# Design review: a minibinder against Bifidobacterium IF-3

Target sequence: MRIGVIISDEPRINDEIRVSQVRLIGPNGEQVGVIATSVALNLAKEANLDLVEVAPNAKPPVAKLIDYGKFKYNEKIKAREGTVVIRAPRKSRRSASA

Starting binder sequence: SEEEEKRELITALRIFARMARKSKDNPNGRKMRQGMKRVFAKIGEEEMEEYLRDLEEDPDTSEEDGEYVREGMEEYKRERRRERRQ

Computed backbone of the complex, before any changes:
């Protein structure tokens, strides 16, 4: 029974991540290590992925390179199958990764 | 600053190479290689060797990652020559 957790939390992505450093995880779970957030954002942009803050309370926060649109689509599919309320997208994607 | 940008591009190349080496059998490996090509395009052929030398001298760069970046650079240059010839 994780309904509230699944429904209520959207991670910060891309320019919403304001910390100076993140622990970066690659798209296949590669442990990259601690790097400047600016570098992580550039990696996402150049790879046409998103930088997603998956553990905001870690020191430093953990961020992962993933295709967030695909991730959210898959979350929507799972919610439909389990009759869980679909998580609403978190606001602006003005700096959407290419 | 220009020096900070250079260090960030070198770091990006190293990280892309590492992830590409570890993911070469799946679609994410392709995205990592595409990222490398875009960084090469930002650097430009004139300065690529200087960037690569600095990358190779960086203690954070493993021999395997450095070799991967150099091979990618040479492939990028070959592709650019083909495009010029049409």
């Amino acid at each position: 029974m994780r309904i509230g957790v699944i429904i209520s939390d959207e991670p910060r992505i891309n320019d919403e991540i304001r910390v100076s450093q993140v622990r970066l995880i690659g798209p296949n779970g590669e442990q990259v290590g601690v790097i400047a957030t600016s570098v992580a954002l550039n990696l996402a942009k150049e790879a046409n992925l998103d930088l997603v803050e998956v553990a905001p309370n870690a020191k430093p926060p953990v961020a992962k390179l993933i295709d967030y649109g695909k991730f959210k689509y898959n979350e929507k599919i799972k919610a439909r199958e389990g009759t869980v309320v679909i998580r609403a997208p978190r606001k602006s994607r003005r700096s959407a990764s290419a | 600053s220009e020096e900070e940008e250079k260090r960030e591009l070198i770091t990006a190349l190293r990280i892309f190479a590492r992830m590409a080496r570890k993911s070469k059998d799946n679609p994410n490996g392709r995205k990592m290689r595409q990222g490398m090509k875009r960084v090469f395009a930002k650097i430009g052929e004139e300065e690529m060797e200087e960037y690569l030398r600095d990358l190779e001298e960086d203690p954070d760069t493993s021999e395997e990652d450095g070799e991967y970046v150099r091979e990618g650079m040479e492939e990028y240059k070959r592709e650019r020559r083909r495009e010029r010839r049409q």

The target is translation initiation factor IF-3 from Bifidobacterium, possibly a single domain of it. The site centres on a target helix bearing S38, V39, N42, L43, E46 and A47. Beside it lie target strand residues V32, I35 and L65 and target loop residues P27, N28, E30, N48 and L49. The 86-residue binder meets this surface with its first two helices.

All structures and binding outcomes here are predictions, with no experiment behind them. Each trial mutates the template, meaning the best design so far. Target residues are always identified as such, and all others are the binder's.

## Along the target helix

Trial 1 makes E8L+R38M. In helix 1, E8 hydrogen-bonds to target S38 and rests on target V39. In helix 2, R38 lies against target E46 and hydrogen-bonds to its backbone. The double mutant is predicted to be a far worse binder. It cannot be placed reliably on the target. Neither new side chain can supply the old hydrogen bonds, a plausible cause, but the two effects cannot be separated.

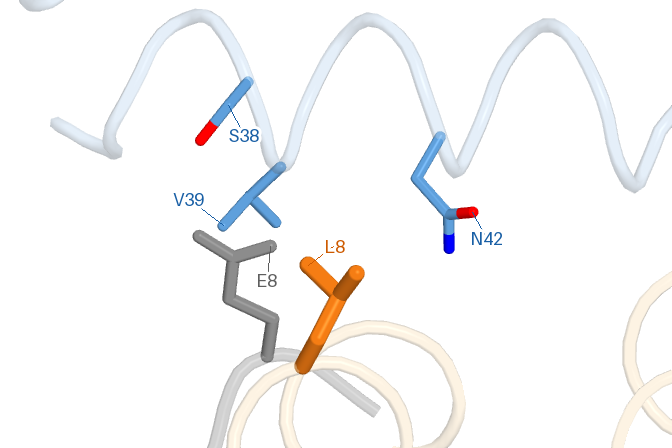
E8L beside target S38, V39 and N42, with the old side chain gray, the new one orange and target residues blue. Each close-up shows one of several predicted models, with close polar atoms joined by dashes; the text goes by what most predictions agree on, which may be fewer bonds.

Trial 2, K42Q, replaces a helix 2 lysine that leans on target E46 and forms a salt bridge with it. Relative to the template, the predicted interaction is neither stronger nor weaker. Q42 hydrogen-bonds to the same glutamate, suggesting that a neutral polar partner can stand in for the charge. As with every tie, the template stays.

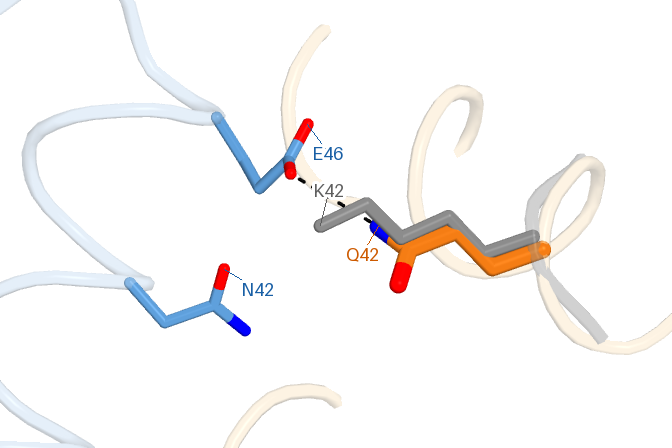
K42Q beside target N42 and E46.

Trial 3, K42F, swaps that salt-bridging lysine for an aromatic ring. With this mutation, modelled binding weakens. F42 finds no lasting contact. Together with the glutamine result, this suggests that position 42 needs a hydrogen-bond donor for target E46.

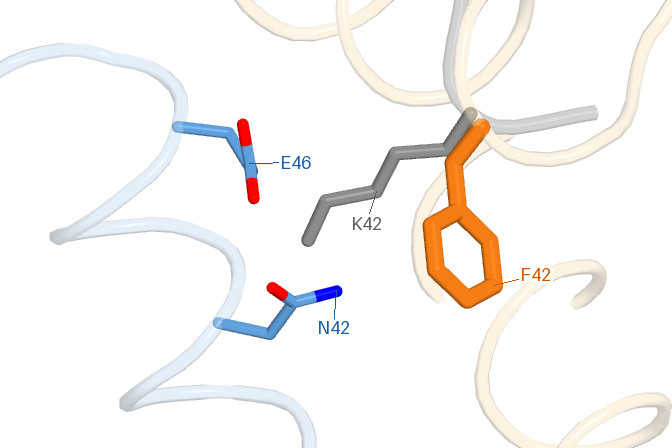
K42F beside target N42 and E46.

Trial 4 makes T11E+N26S. T11 in helix 1 sits against target V39, while loop residue N26 grazes target N28. The pair is predicted to give a better binder and becomes the template. Both new residues keep the old contacts, but L9 now reaches target N42 and A12 reaches target L43. Helix 1 may be seated more closely, though neither mutation can be credited alone.

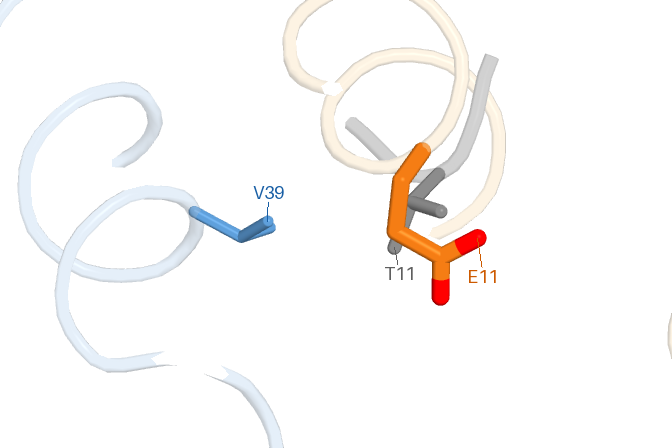
T11E beside target V39.

Trial 5, R38K, changes the arginine that holds the backbone of target E46 while keeping its charge. The computed interaction is weaker than the template's. K38 still touches the glutamate but loses the hydrogen bond, and the L9 and A12 contacts disappear. Arginine's reach and forked donor group probably offer something that charge alone does not.

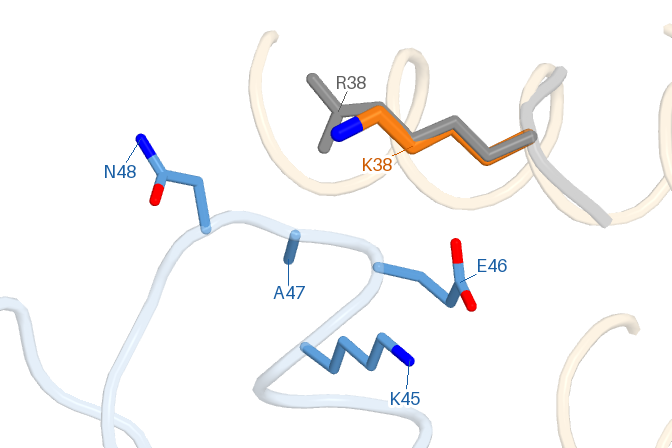
R38K beside target K45, E46, A47 and N48.

## The loop edge and the hydrophobic centre

Trial 6, S23G, removes a helix 1 side chain from a position that hydrogen-bonds to target N28 and E30. Binding is expected to persist unchanged. G23 only brushes those residues, while K22 settles against target E30, perhaps compensating. The L9 and A12 contacts vanish here too, so their loss alone need not mean a poorer design.

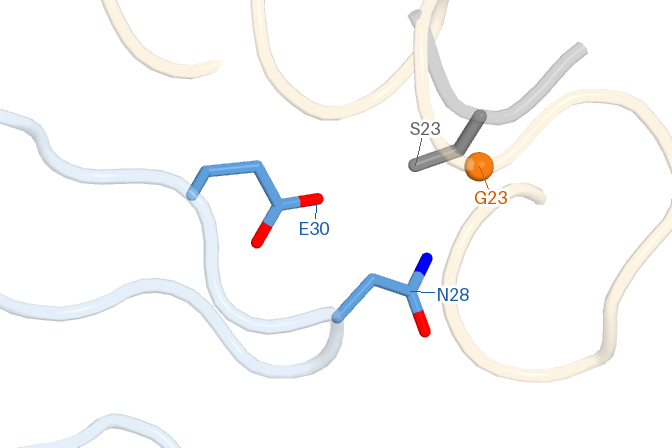
S23G beside target N28 and E30.

Trial 7, F16L, shrinks a helix 1 residue that covers target L43, E46 and A47. The prediction is a neutral change. L16 retains only target L43, while V39 of the binder meets target E46 and K31 hydrogen-bonds to the backbone of target N48. A smaller hydrophobic group seems sufficient, possibly helped by these additions.

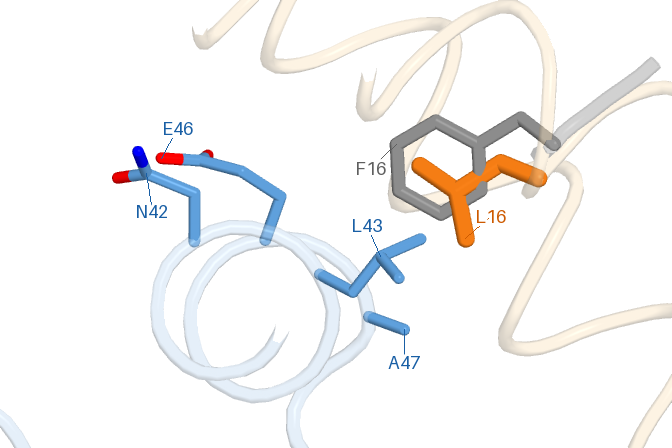
F16L beside target N42, L43, E46 and A47.

Trial 8 makes E8F+E11D. Both glutamates rest on target V39, and E8 also hydrogen-bonds to target S38. Relative to the template, the predicted interaction is far weaker. F8 lies against target V39 and N42 without the hydrogen bond, D11 makes no consistent contact, and I15 loses target I35. The bulky ring, the shorter acid or both may unseat this end of helix 1.

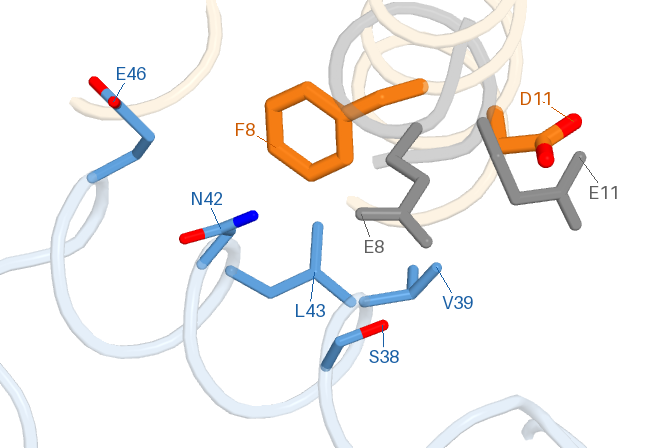
E8F+E11D beside target S38, V39, N42, L43 and E46.

Trial 9, A12K, puts a long, charged side chain where a helix 1 alanine touches target L43. When it is applied, modelled binding weakens sharply. K12 keeps that contact and gains a salt bridge to target E46, but E8 lets go of target S38 and V39. The cost of placing a charge beside a hydrophobic patch may outweigh the new ion pair.

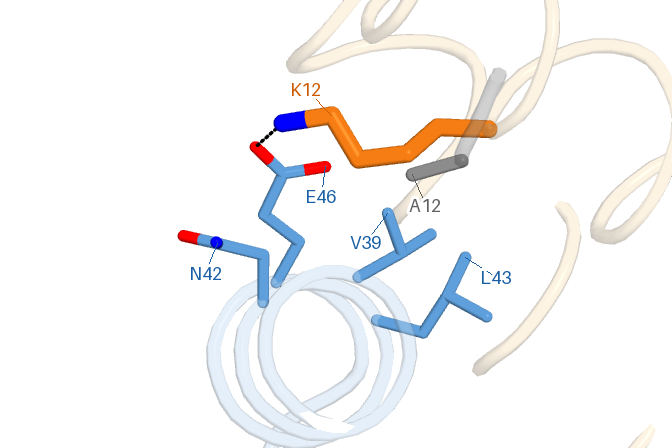
A12K beside target V39, N42, L43 and E46.

Trial 10, G35A, adds a methyl group where helix 2 skims target E46 and A47. The result is predicted to be a far worse binder. A35 presses on both residues, while L9 and A12 lose their contacts. Glycine probably allows a close approach between helices that even a methyl group obstructs.

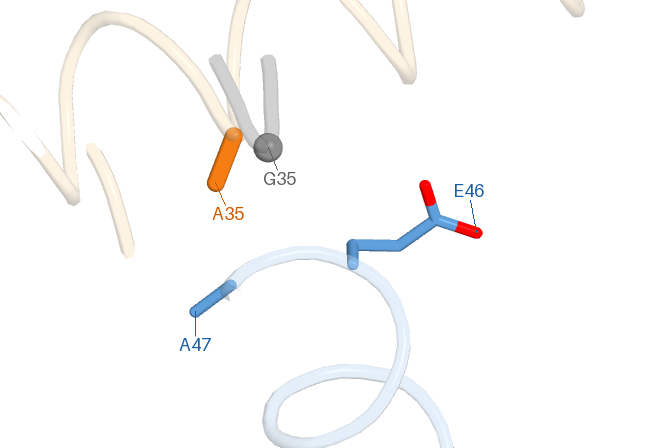
G35A beside target E46 and A47.

Trial 11, I15M, replaces the helix 1 isoleucine nestled among target V32, I35 and L43. The computed interaction is much weaker than the template's. M15 holds only target L43. The branched isoleucine appears to fill the space between target helix and strands better than a flexible, unbranched chain.

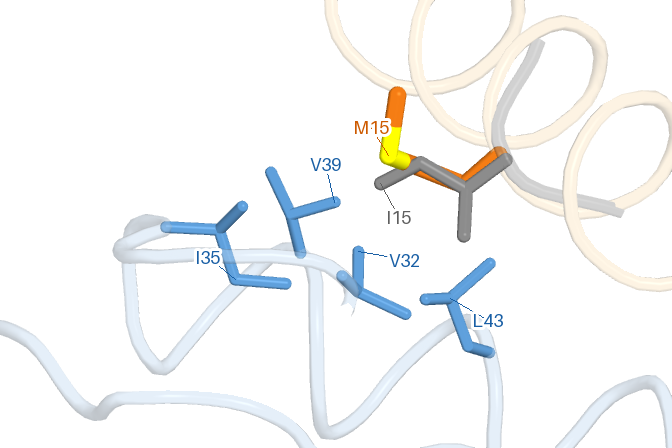
I15M beside target V32, I35, V39 and L43.

Trial 12, F16D, puts a short acid in place of the ring over target L43, E46 and A47. Binding is expected to weaken greatly. No dependable binding arrangement emerges. Unlike leucine, aspartate would bury a negative charge on a hydrophobic surface next to target E46, which likely explains the difference.

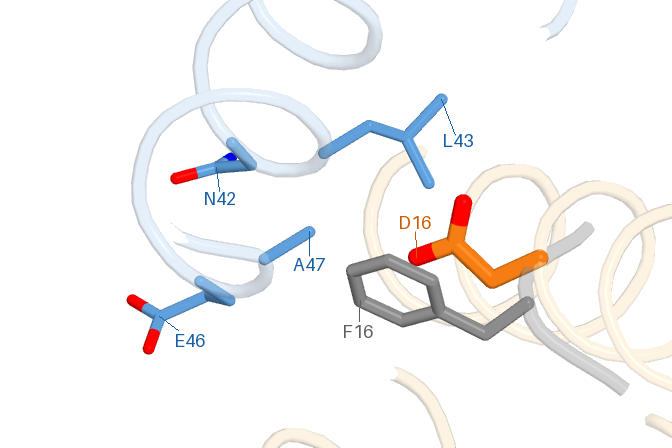
F16D laid onto the earlier design's pose, beside target N42, L43, E46 and A47.

## Helix 2 and the target loops

Trial 13 makes N28L+Q34N in helix 2. Binder N28 touches target P27 and N28, hydrogen-bonding to the latter, and Q34 grazes target E46. This is predicted to be a worse binder. L28 keeps only target P27, N34 has no stable partner, and M19 loses target E30, although K42 gains a hydrogen bond to target N42. Losing the asparagine pairing is a plausible cause, but it is not tested alone.

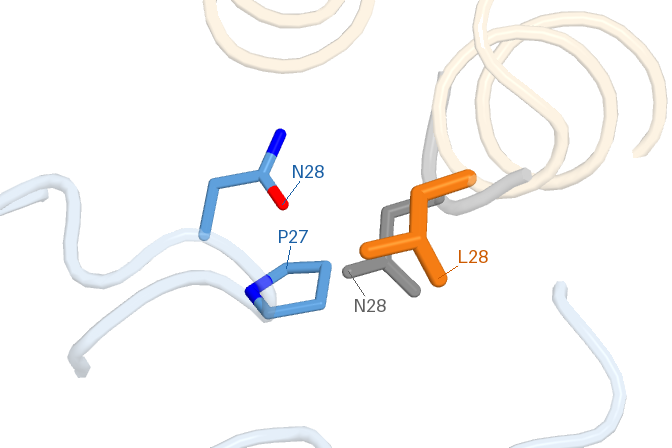
N28L beside target P27 and N28, with the old binder laid onto the new pose.

Trial 14, R38V, puts a short, branched residue in place of the arginine bonded to the backbone of target E46. Relative to the template, the modelled interaction is far weaker. V38 still touches the glutamate but cannot donate the hydrogen bond. Valine also lacks the length and charge that lysine retains, which may explain its larger penalty.

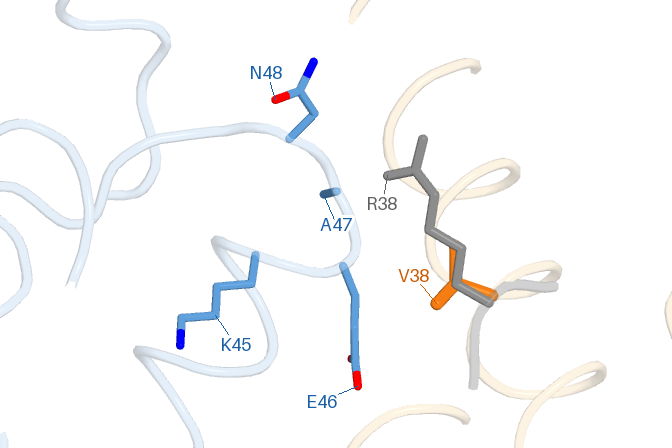
R38V beside target K45, E46, A47 and N48.

Trial 15 makes R18S+M32W. R18 in helix 1 lightly touches target V32, and M32 in helix 2 skims target P27, A47 and L49. With both applied, predicted binding falls steeply. S18 has no persistent contact, W32 lodges against target P27 and L65, and F16 loses target A47. The indole may wedge the surfaces apart, though removing the arginine could also contribute.

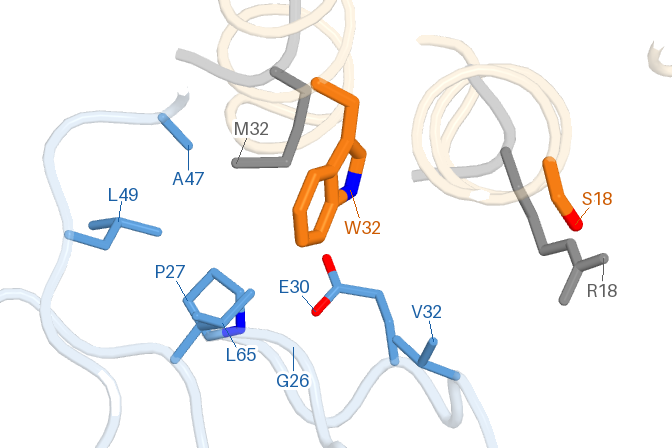
R18S+M32W beside target P27, V32, A47, L49 and L65.

## Around target L43 and the interface rim

Trial 16, A12M, lengthens the alanine resting on target L43 without adding charge. It is predicted to make a better binder and joins the template. M12 spans target N42, L43 and E46, and K22 meets target E30, although E8 loses its hydrogen bond to target S38 and L9 leaves target N42. The contrast with lysine suggests that there is room for a long side chain if it is nonpolar.

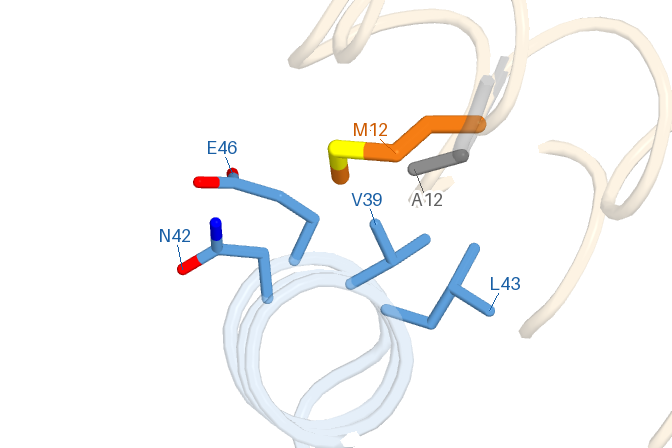
A12M beside target V39, N42, L43 and E46.

Trial 17, E11V, changes a glutamate that now only grazes target I35 and V39. The computed interaction is about as strong as the template's. V11 stays in marginal contact with target V39, and K42 lies less closely against target E46. In this background, position 11 seems not to need a charge.

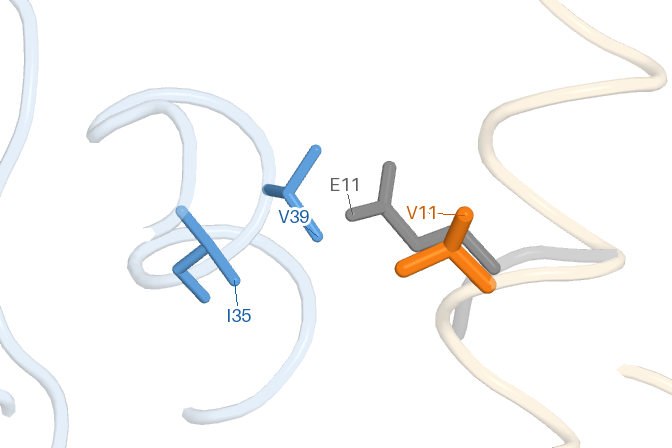
E11V beside target I35 and V39.

Trial 18, Q34K, adds a positive charge where glutamine brushes target E46. Binding is expected to stay about the same. K34 remains at the fringe of that glutamate, and K42 again loses its close fit there. The added charge is probably too peripheral to pair usefully.

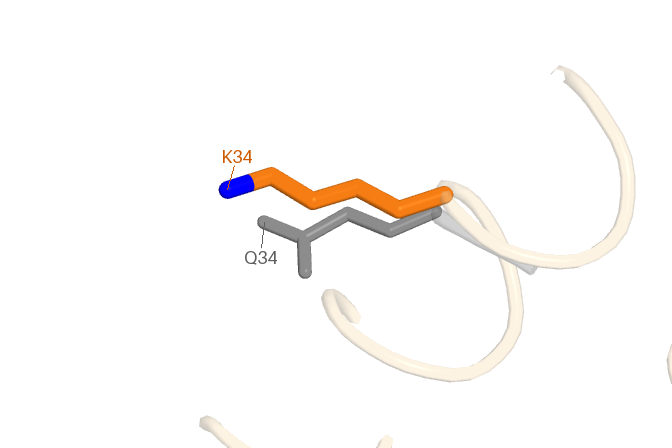
Q34K, with no target residue close enough to be drawn.

Trial 19 makes I15M+K31H. I15 contacts target V32, I35 and L43, and K31 in helix 2 lies on target L49. The prediction is a worse binder. H31 keeps its partner and adds a hydrogen bond to the backbone of target A47, while M15 holds target V32 and L43 but misses target I35. Trial 11 points to methionine as the likely liability. The milder penalty cannot be credited to histidine, because the template has also changed.

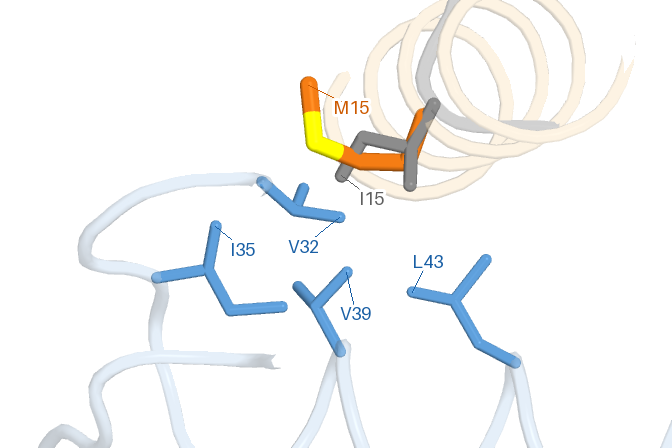
I15M beside target V32, I35, V39 and L43.

## The interface as a whole

The best design comes from trial 16. It carries T11E+N26S+A12M, has a confidently modelled interface and is predicted to bind better than the starting design.

Final binder sequence: SEEEEKRELIEMLRIFARMARKSKDSPNGRKMRQGMKRVFAKIGEEEMEEYLRDLEEDPDTSEEDGEYVREGMEEYKRERRRERRQ

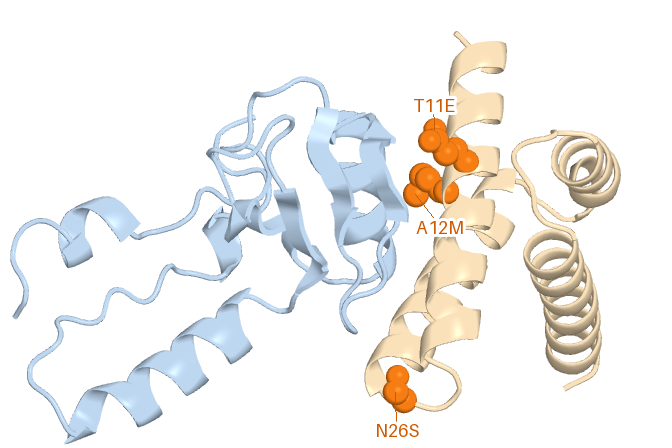
The final complex, with the target pale blue, the binder pale orange and side chains that differ from the start as orange spheres.

The predictions favor a hydrophobic face on helix 1, centred on target L43. That means methionine at position 12, branched isoleucine at 15 to reach target V32 and I35, and phenylalanine or leucine at 16. M19 extends this face toward target L65, though it is never varied.

On helix 2 they favor glycine at 35, arginine at 38, and lysine or glutamine at 42, all around target E46. Arginine outperforms its tested replacements, although its backbone hydrogen bond is absent from the final model. Keeping E8, N28 and M32 is supported only by paired mutations, while positions 11, 23 and 34 each tolerate the single mutation tried.

The predictions disfavor lysine at 12, aspartate at 16, methionine at 15, added bulk at 35, shorter side chains at 38 and phenylalanine at 42. Above all, they favor a close, uncharged fit at the centre, with polar partners kept at the rim.